# Shaping a minibinder to the active-site face of thioredoxin H1

The surface covered by this 74-residue minibinder ran from the tryptophan-bearing active-site loop of a Cannabaceae thioredoxin H1, across neighbouring loops, to a helix near the target's N terminus. All structures and binding outcomes here were computed predictions, not measurements.

Target: MLINKNKLILKFLYYLKLCVRVSNKDKKKTKKDYLHVINCDTIEIWNKQFQKANESKSLMIINFTASWCGPCRRINPFYRELAKKFPNVIFLEVDVDELMSVAEDWTVEAMPTFLFLKEGNIVDKMVGSREEELHHIIQSNISTSAEPSSSSHII

Starting binder: EEELSPEEMLEYMRELYERYRRRSPSDAAFFFRRNGYVFSLYRENGKLYLMIRYGDRRYEFEFRDEDELEEFLQ

Predicted structure:
Amino acid sequence: MLINKNKLILKFLYYLKLCVRVSNKDKKKTKKDYLHVINCDTIEIWNKQFQKANESKSLMIINFTASWCGPCRRINPFYRELAKKFPNVIFLEVDVDELMSVAEDWTVEAMPTFLFLKEGNIVDKMVGSREEELHHIIQSNISTSAEPSSSSHII
Amino acid sequence: EEELSPEEMLEYMRELYERYRRRSPSDAAFFFRRNGYVFSLYRENGKLYLMIRYGDRRYEFEFRDEDELEEFLQ
């Protein structure tokens, strides 16, 4: 059975809403340095931060995101506020259009995806844009001795 | 990598939609890379968007709902 290629092409054109050449009006090579979130724009930065987190035993969070991702745009401001609230947690951001290989290495199939790592191991994962769940997972994965353990101990 | 034919593109779009249908979180955008093309599917402002990126070009298809997208994928 042979499908009519012209009919298929016309169907595509009928539903096509936008066709743009993404110049490098670089989606934002601007210094989007949100002081508490580290943007991994290159594989070299990614490798450096990953190694640093593994050595420090700190909780590391990786936010896999993209500028075209509506749910990502809705939760990313909250992610940045959490980074201010938890200065001992390493908050990374990976744009999948810039580092697709990293997203593929970690089997990221949807966004936003938040991976939570300690010492190179995934300790938690969240897919979606749910602010309260994100906050809760962070709190659950912070060291239990982060409280003022010098004063008291709870059974 | 070789450019995809329209038939191959349609097959990958069907594969992406199948993943979209099976996932529980409706608050996410789904995507994968095939043959150098990045396919993505997400909902925004009540509509569905299927985006294909190849090199420096971006193609965006807009659908009112799942029924319209399914008609396209037939």

The binder's first strand lay along target E109 to M111, its sheet faced target W68, and its helices met the region around target F12. Each mutant was built on the best design so far, the incumbent, and compared with it. Substituted positions always refer to the binder.

## 1. Positions 44 and 60

This mutant combined E to D at position 44 with E to A at position 60. Strand residue E44 had formed a salt bridge with target R73, while E60 had made backbone hydrogen bonds to target K17 and L18. The pair was predicted to be harmless, and the starting design stayed. D44 switched to target R74, and alanine kept the backbone bonds, which presumably needed no particular side chain.

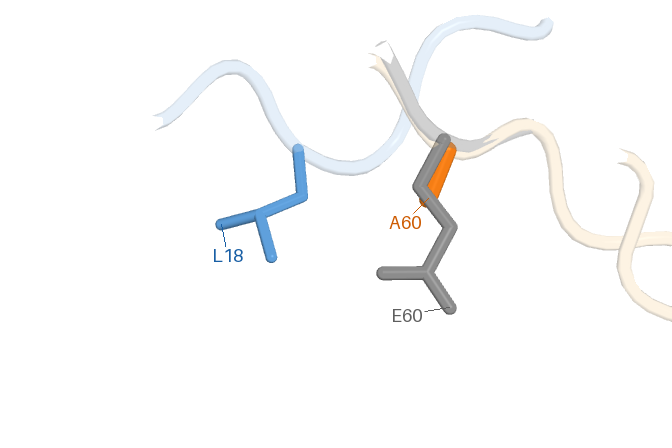
E to A at position 60 near target L18, with the old side chain gray, the new one orange and target residues blue. The close-ups each come from a single predicted structure, whose polar contacts are dashed; the text follows the consensus of the predictions, so the two can differ.

## 2. Positions 29 and 44

A to L at position 29 came with E to D at position 44. Loop residue A29 had offered only a backbone hydrogen bond to target M111, and E44 had paired with target R73. Predicted to be helpful, this mutant became the incumbent. Leucine kept the bond and nestled against target W68, C69 and P71, while D44 only grazed target R74. Covering that nonpolar patch was the likelier benefit, since D44 had brought no gain in mutant 1.

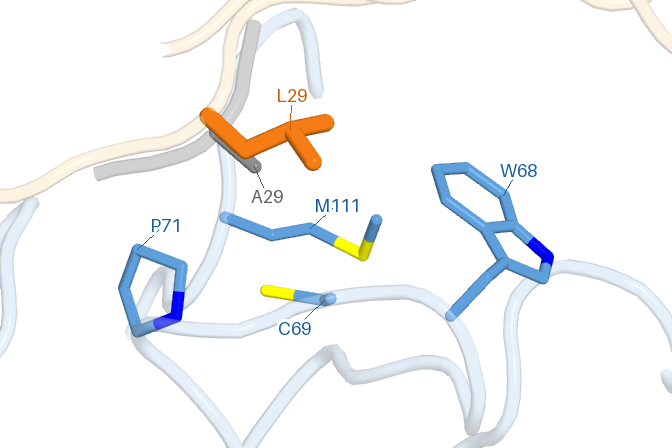
A to L at position 29, with target W68, C69, P71 and M111.

## 3. Positions 31 and 72

Next came F to V at position 31 and F to L at position 72. In the first strand, F31 had lain among target W68, V96 and V108 to M111; helical F72 had merely brushed target L8 and F12. The combination was predicted to be very harmful. The binder shifted, L72 met target F12, and V31 retained only target E109. Valine was probably too small to fill the ring's space.

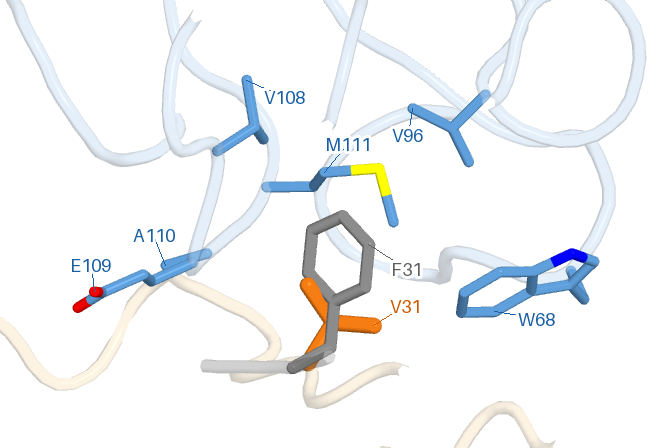
F to V at position 31, with target W68, V96 and V108 to M111.

## 4. Positions 40 and 53

Two sheet residues changed, S to D at position 40 and R to Y at position 53. S40 had skimmed target W68, and R53 had formed a salt bridge with target D97. This was predicted to be severely harmful. Both new residues contacted W68, but the binder moved and its L29 lost that ring. The missing bridge, or a carboxylate pressed against tryptophan, could have been responsible.

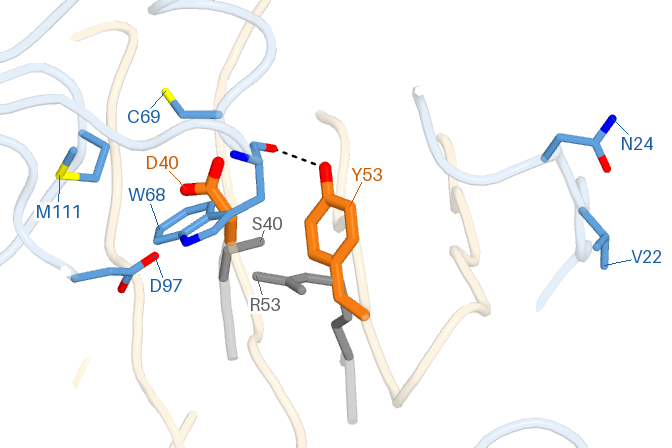
R to Y at position 53 and S to D at position 40, with target residues including W68 and D97.

## 5. Positions 19 and 71

In the helices, the substitutions were R to A at position 19 and E to R at position 71. R19 had paired with target E109, and E71 had lightly touched target L8. They were predicted to be harmless, leaving the incumbent in place. A19 made no lasting contact and R71 only grazed target K11. The lost bridge may have been expendable because binder R23 also reached E109.

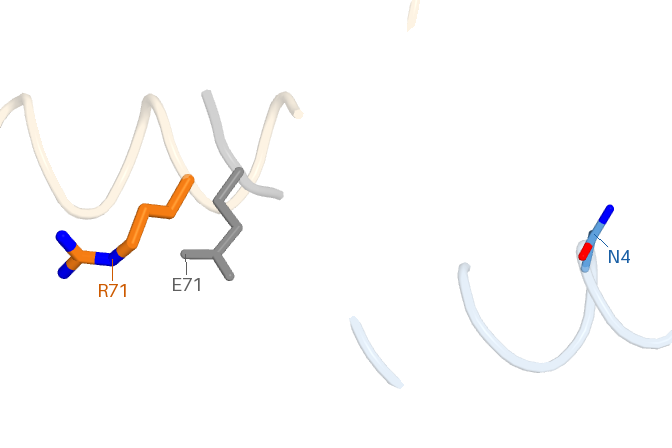
E to R at position 71, with target N4.

## 6. Positions 33 and 71

R to Y at position 33 accompanied E to F at position 71. Strand residue R33 had bridged to target D97 and leaned on target M100; E71 had brushed target L8. This mutant was predicted to be harmless but was not adopted. Tyrosine hydrogen-bonded to D97 and still covered M100, apparently filling both of arginine's roles. F71 scarcely reached target K11 and Y15.

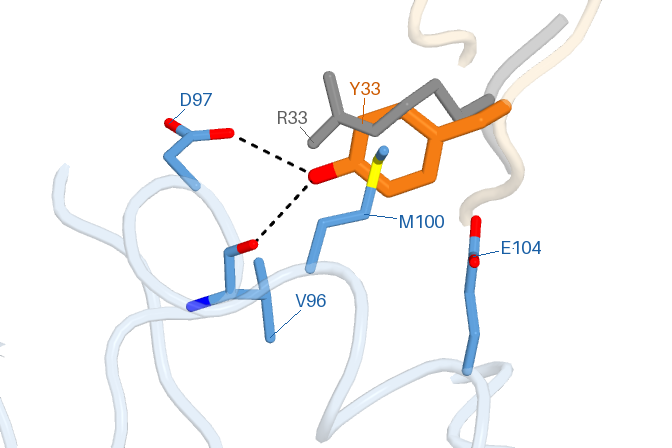
R to Y at position 33, with target V96, D97, M100 and E104.

## 7. Positions 29 and 51

Here L to I at position 29 was paired with M to F at position 51. L29 had covered target W68, C69 and P71, and M51 had touched W68 from the third strand. The pair was predicted to be harmful. Both kept those partners, but the binder shifted, breaking salt bridges from its R23 and R33 to target E109 and D97. Isoleucine's branching or the rigid ring may have fitted poorly.

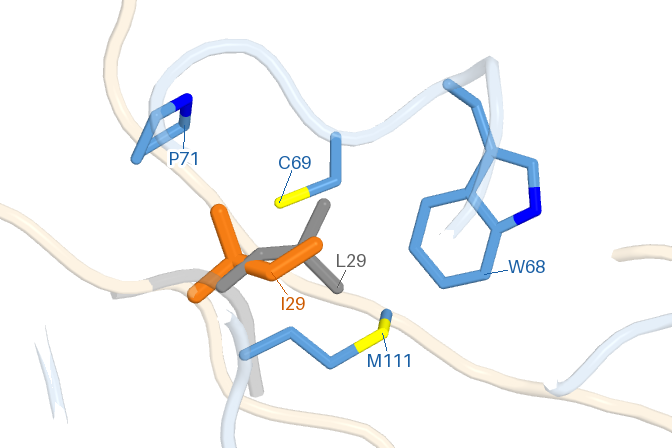
L to I at position 29, with target W68, C69, P71 and M111.

## 8. Positions 10 and 23

The first helix received L to M at position 10 and R to T at position 23. L10 had lacked a stable partner, whereas R23 had paired with target E109. These substitutions were predicted to be harmless, and the incumbent stood. In a shifted pose, M10 reached target F12 and T23 lost contact. Either this bridge mattered little or new contacts offset its loss.

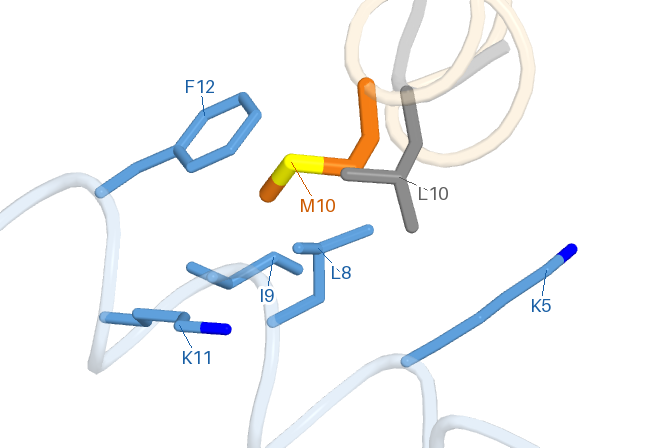
L to M at position 10, with target residues including L8, I9 and F12.

## 9. Positions 29 and 44

This mutant carried L to W at position 29 and D to Y at position 44. Leucine had rested against the target's active-site loop, and D44 had grazed target R74. It was predicted to be strongly harmful. Tryptophan added target G70 to leucine's contacts and Y44 remained marginal, but the binder moved and its R33 lost the bridge to target D97. The indole may have been too bulky.

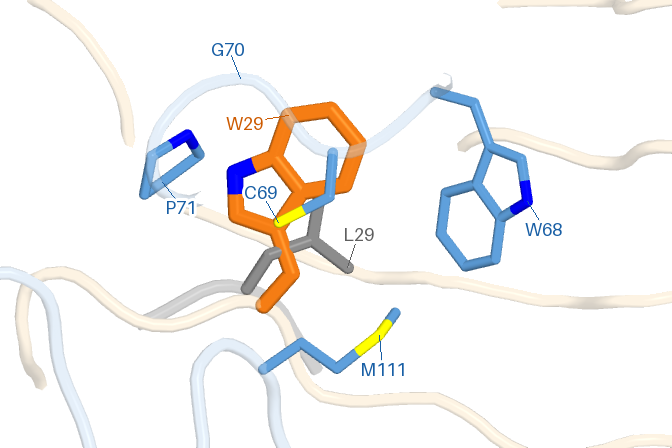
L to W at position 29, with target W68 to P71 and M111.

## 10. Positions 29 and 40

L to Y at position 29 joined S to M at position 40. L29 had sat against target W68, C69 and P71, with S40 just reaching W68. Together they were predicted to be highly harmful. Both new side chains contacted W68, yet binder F31 lost it, and binder D27 lost hydrogen bonds to target S129. Crowding around the tryptophan plausibly displaced the binder.

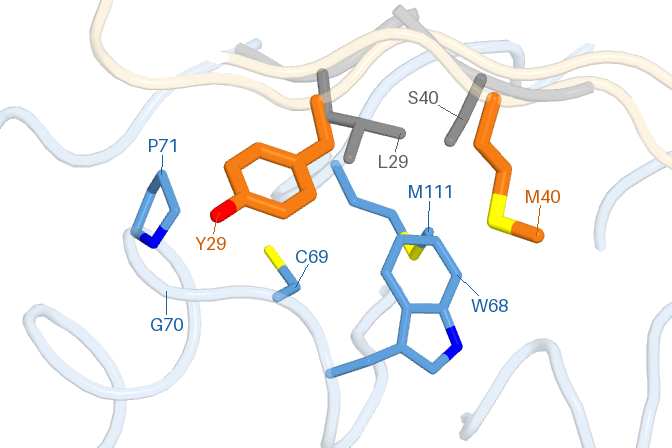
L to Y at position 29 and S to M at position 40, with target W68 to P71 and M111.

## 11. Positions 29 and 56

Two loops changed, with L to E at position 29 and D to Q at position 56. L29 had covered the active-site patch, and D56 had skimmed target C19 to V22. The mutant was predicted to be harmless and was not carried forward. Q56 had no steady partner. Glutamate kept leucine's contacts and hydrogen-bonded to the target G70 backbone, suggesting that a similarly sized polar residue could serve.

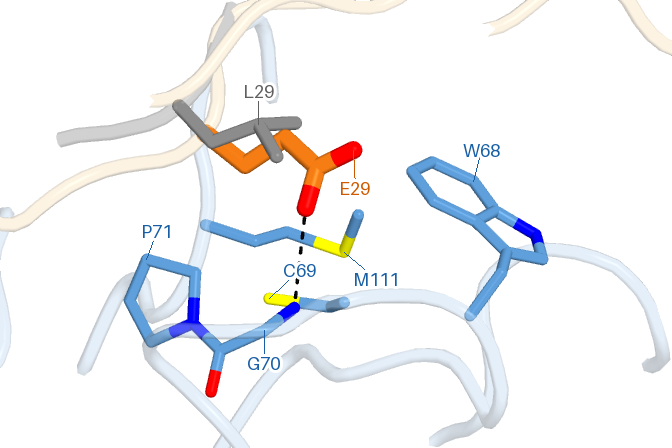
L to E at position 29, with target W68 to P71 and M111.

## 12. Positions 9 and 29

M to I at position 9 was combined with L to F at position 29. Helical M9 had touched target F12, and L29 target W68, C69 and P71. This was predicted to be very harmful. I9 kept its partner, but F29 lost P71, and the shift pulled binder F31 off target W68. The resemblance to mutant 10 pointed toward the ring at position 29.

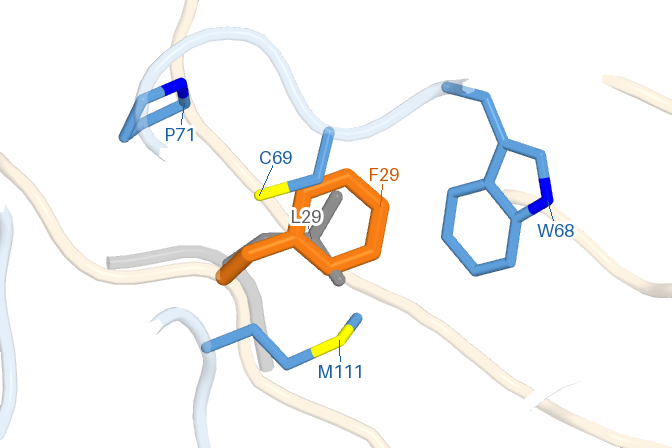
L to F at position 29, with target W68, C69, P71 and M111.

## 13. Positions 29 and 31

The substitutions were L to Y at position 29 and F to N at position 31. The old residues had both contacted target W68 and made backbone bonds to target M111 and E109, respectively. They were predicted to be severely harmful. No reliable binding arrangement emerged, so contacts could not explain the result, though earlier mutants had cast suspicion on both positions.

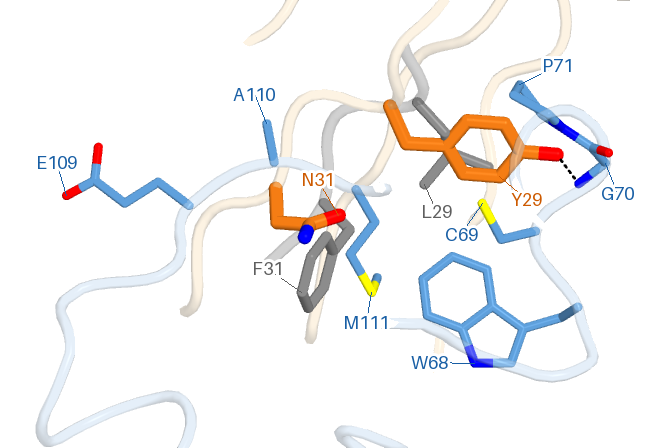
L to Y at position 29 and F to N at position 31, with target W68 to P71 and E109 to M111.

## 14. Positions 55 and 56

One turn received G to D at position 55 and D to E at position 56. G55 had made no stable contact, and D56 only faint ones with target C19 to V22. Predicted to be harmless, the pair left the incumbent unchanged. Neither new residue engaged the target, so this turn probably contributed little.

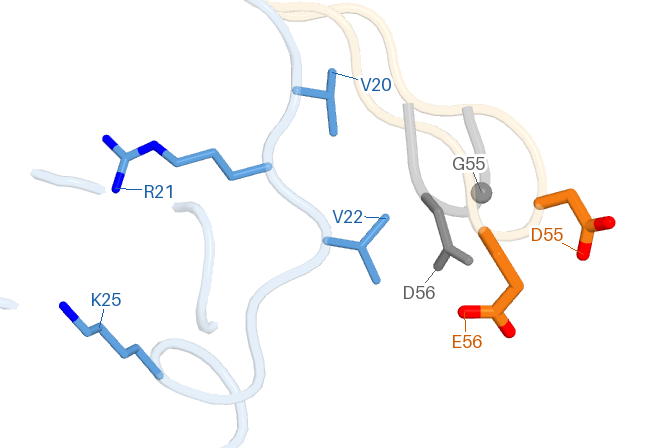
D to E at position 56 and G to D at position 55, with target V20, R21, V22 and K25.

## 15. Positions 29 and 53

L to R at position 29 came with R to H at position 53. L29 had reached target W68, C69 and P71, while R53 had paired with target D97. The mutant was predicted to be harmful. R29 hydrogen-bonded to the W68 backbone but lost P71, and H53 hardly reached D97. As the binder shifted, its R33 exchanged D97 for target E104. Losing both bridges to D97 may have contributed.

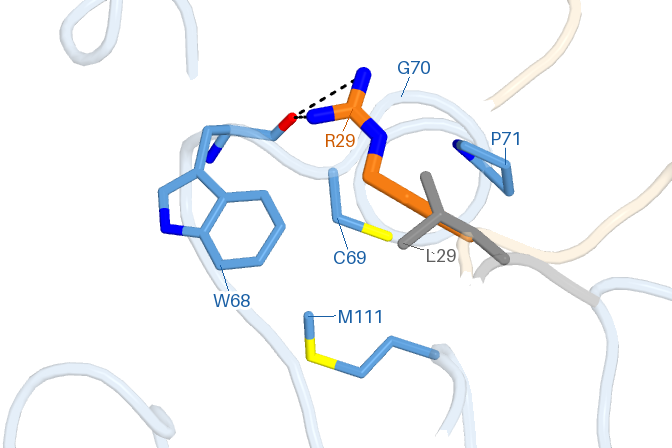
L to R at position 29, with target W68 to P71 and M111.

## 16. Positions 27 and 58

This mutant combined D to G at position 27 with R to E at position 58. Loop residue D27 had touched target G128, hydrogen-bonded to S129 and formed a salt bridge with R130; strand residue R58 had leaned on target V22. The pair was predicted to be helpful and became the incumbent. Glycine gave up the bridge but kept backbone bonds to S129, and binder S26 gained one to target R130. E58 grazed target R21, S23 and K25. A more pliable loop or better charge matching could have helped, but the two were not separated.

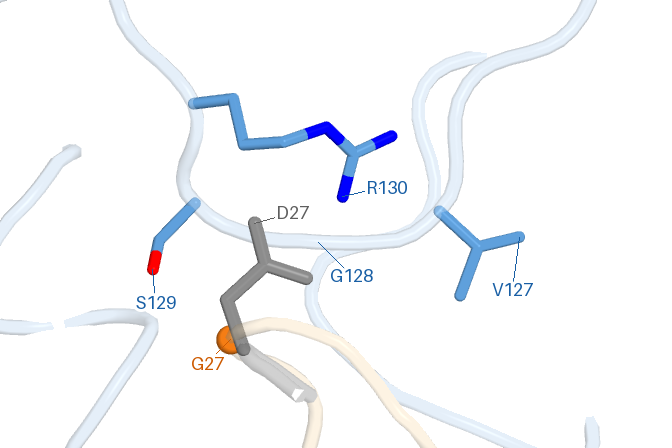
D to G at position 27, with target V127 to R130.

## What the target favored

Mutant 16 was the best overall, predicted to bind far better than the start through a confidently modelled interface. It carried D to G at position 27, A to L at position 29, E to D at position 44 and R to E at position 58.

Final binder: EEELSPEEMLEYMRELYERYRRRSPSGALFFFRRNGYVFSLYRDNGKLYLMIRYGDREYEFEFRDEDELEEFLQ

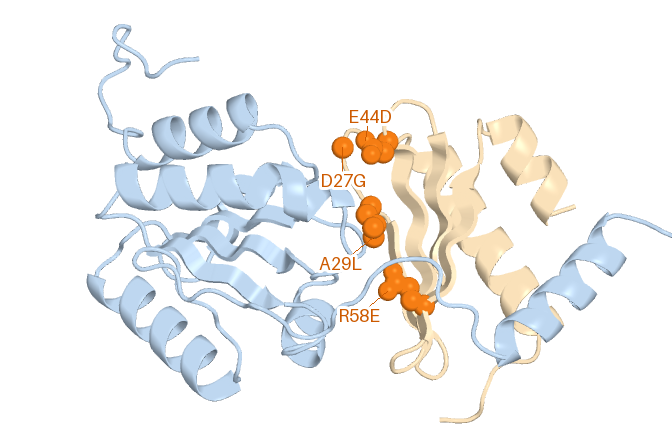
The final complex, with the target pale blue, the binder pale orange and side chains differing from the start as orange spheres.

The predictions favored a binder fitted closely around target W68, with backbone hydrogen bonds to target E109, M111 and S129. Position 31 appeared to need a large hydrophobic residue such as phenylalanine. Position 29 suited a medium, flexible side chain, leucine or glutamate, against target W68, C69 and P71. Target D97 was best served by arginine at position 53 and either arginine or tyrosine at position 33. Glycine at position 27 and glutamate at position 58 were favored together, while positions 19, 23, 55, 56, 60 and 71 tolerated change.

Since substitutions came in pairs, the cautions remained inferences. The predictions argued against aromatic rings at position 29, smaller residues at position 31, replacing R53, and extra bulk facing W68 at positions 40 and 51.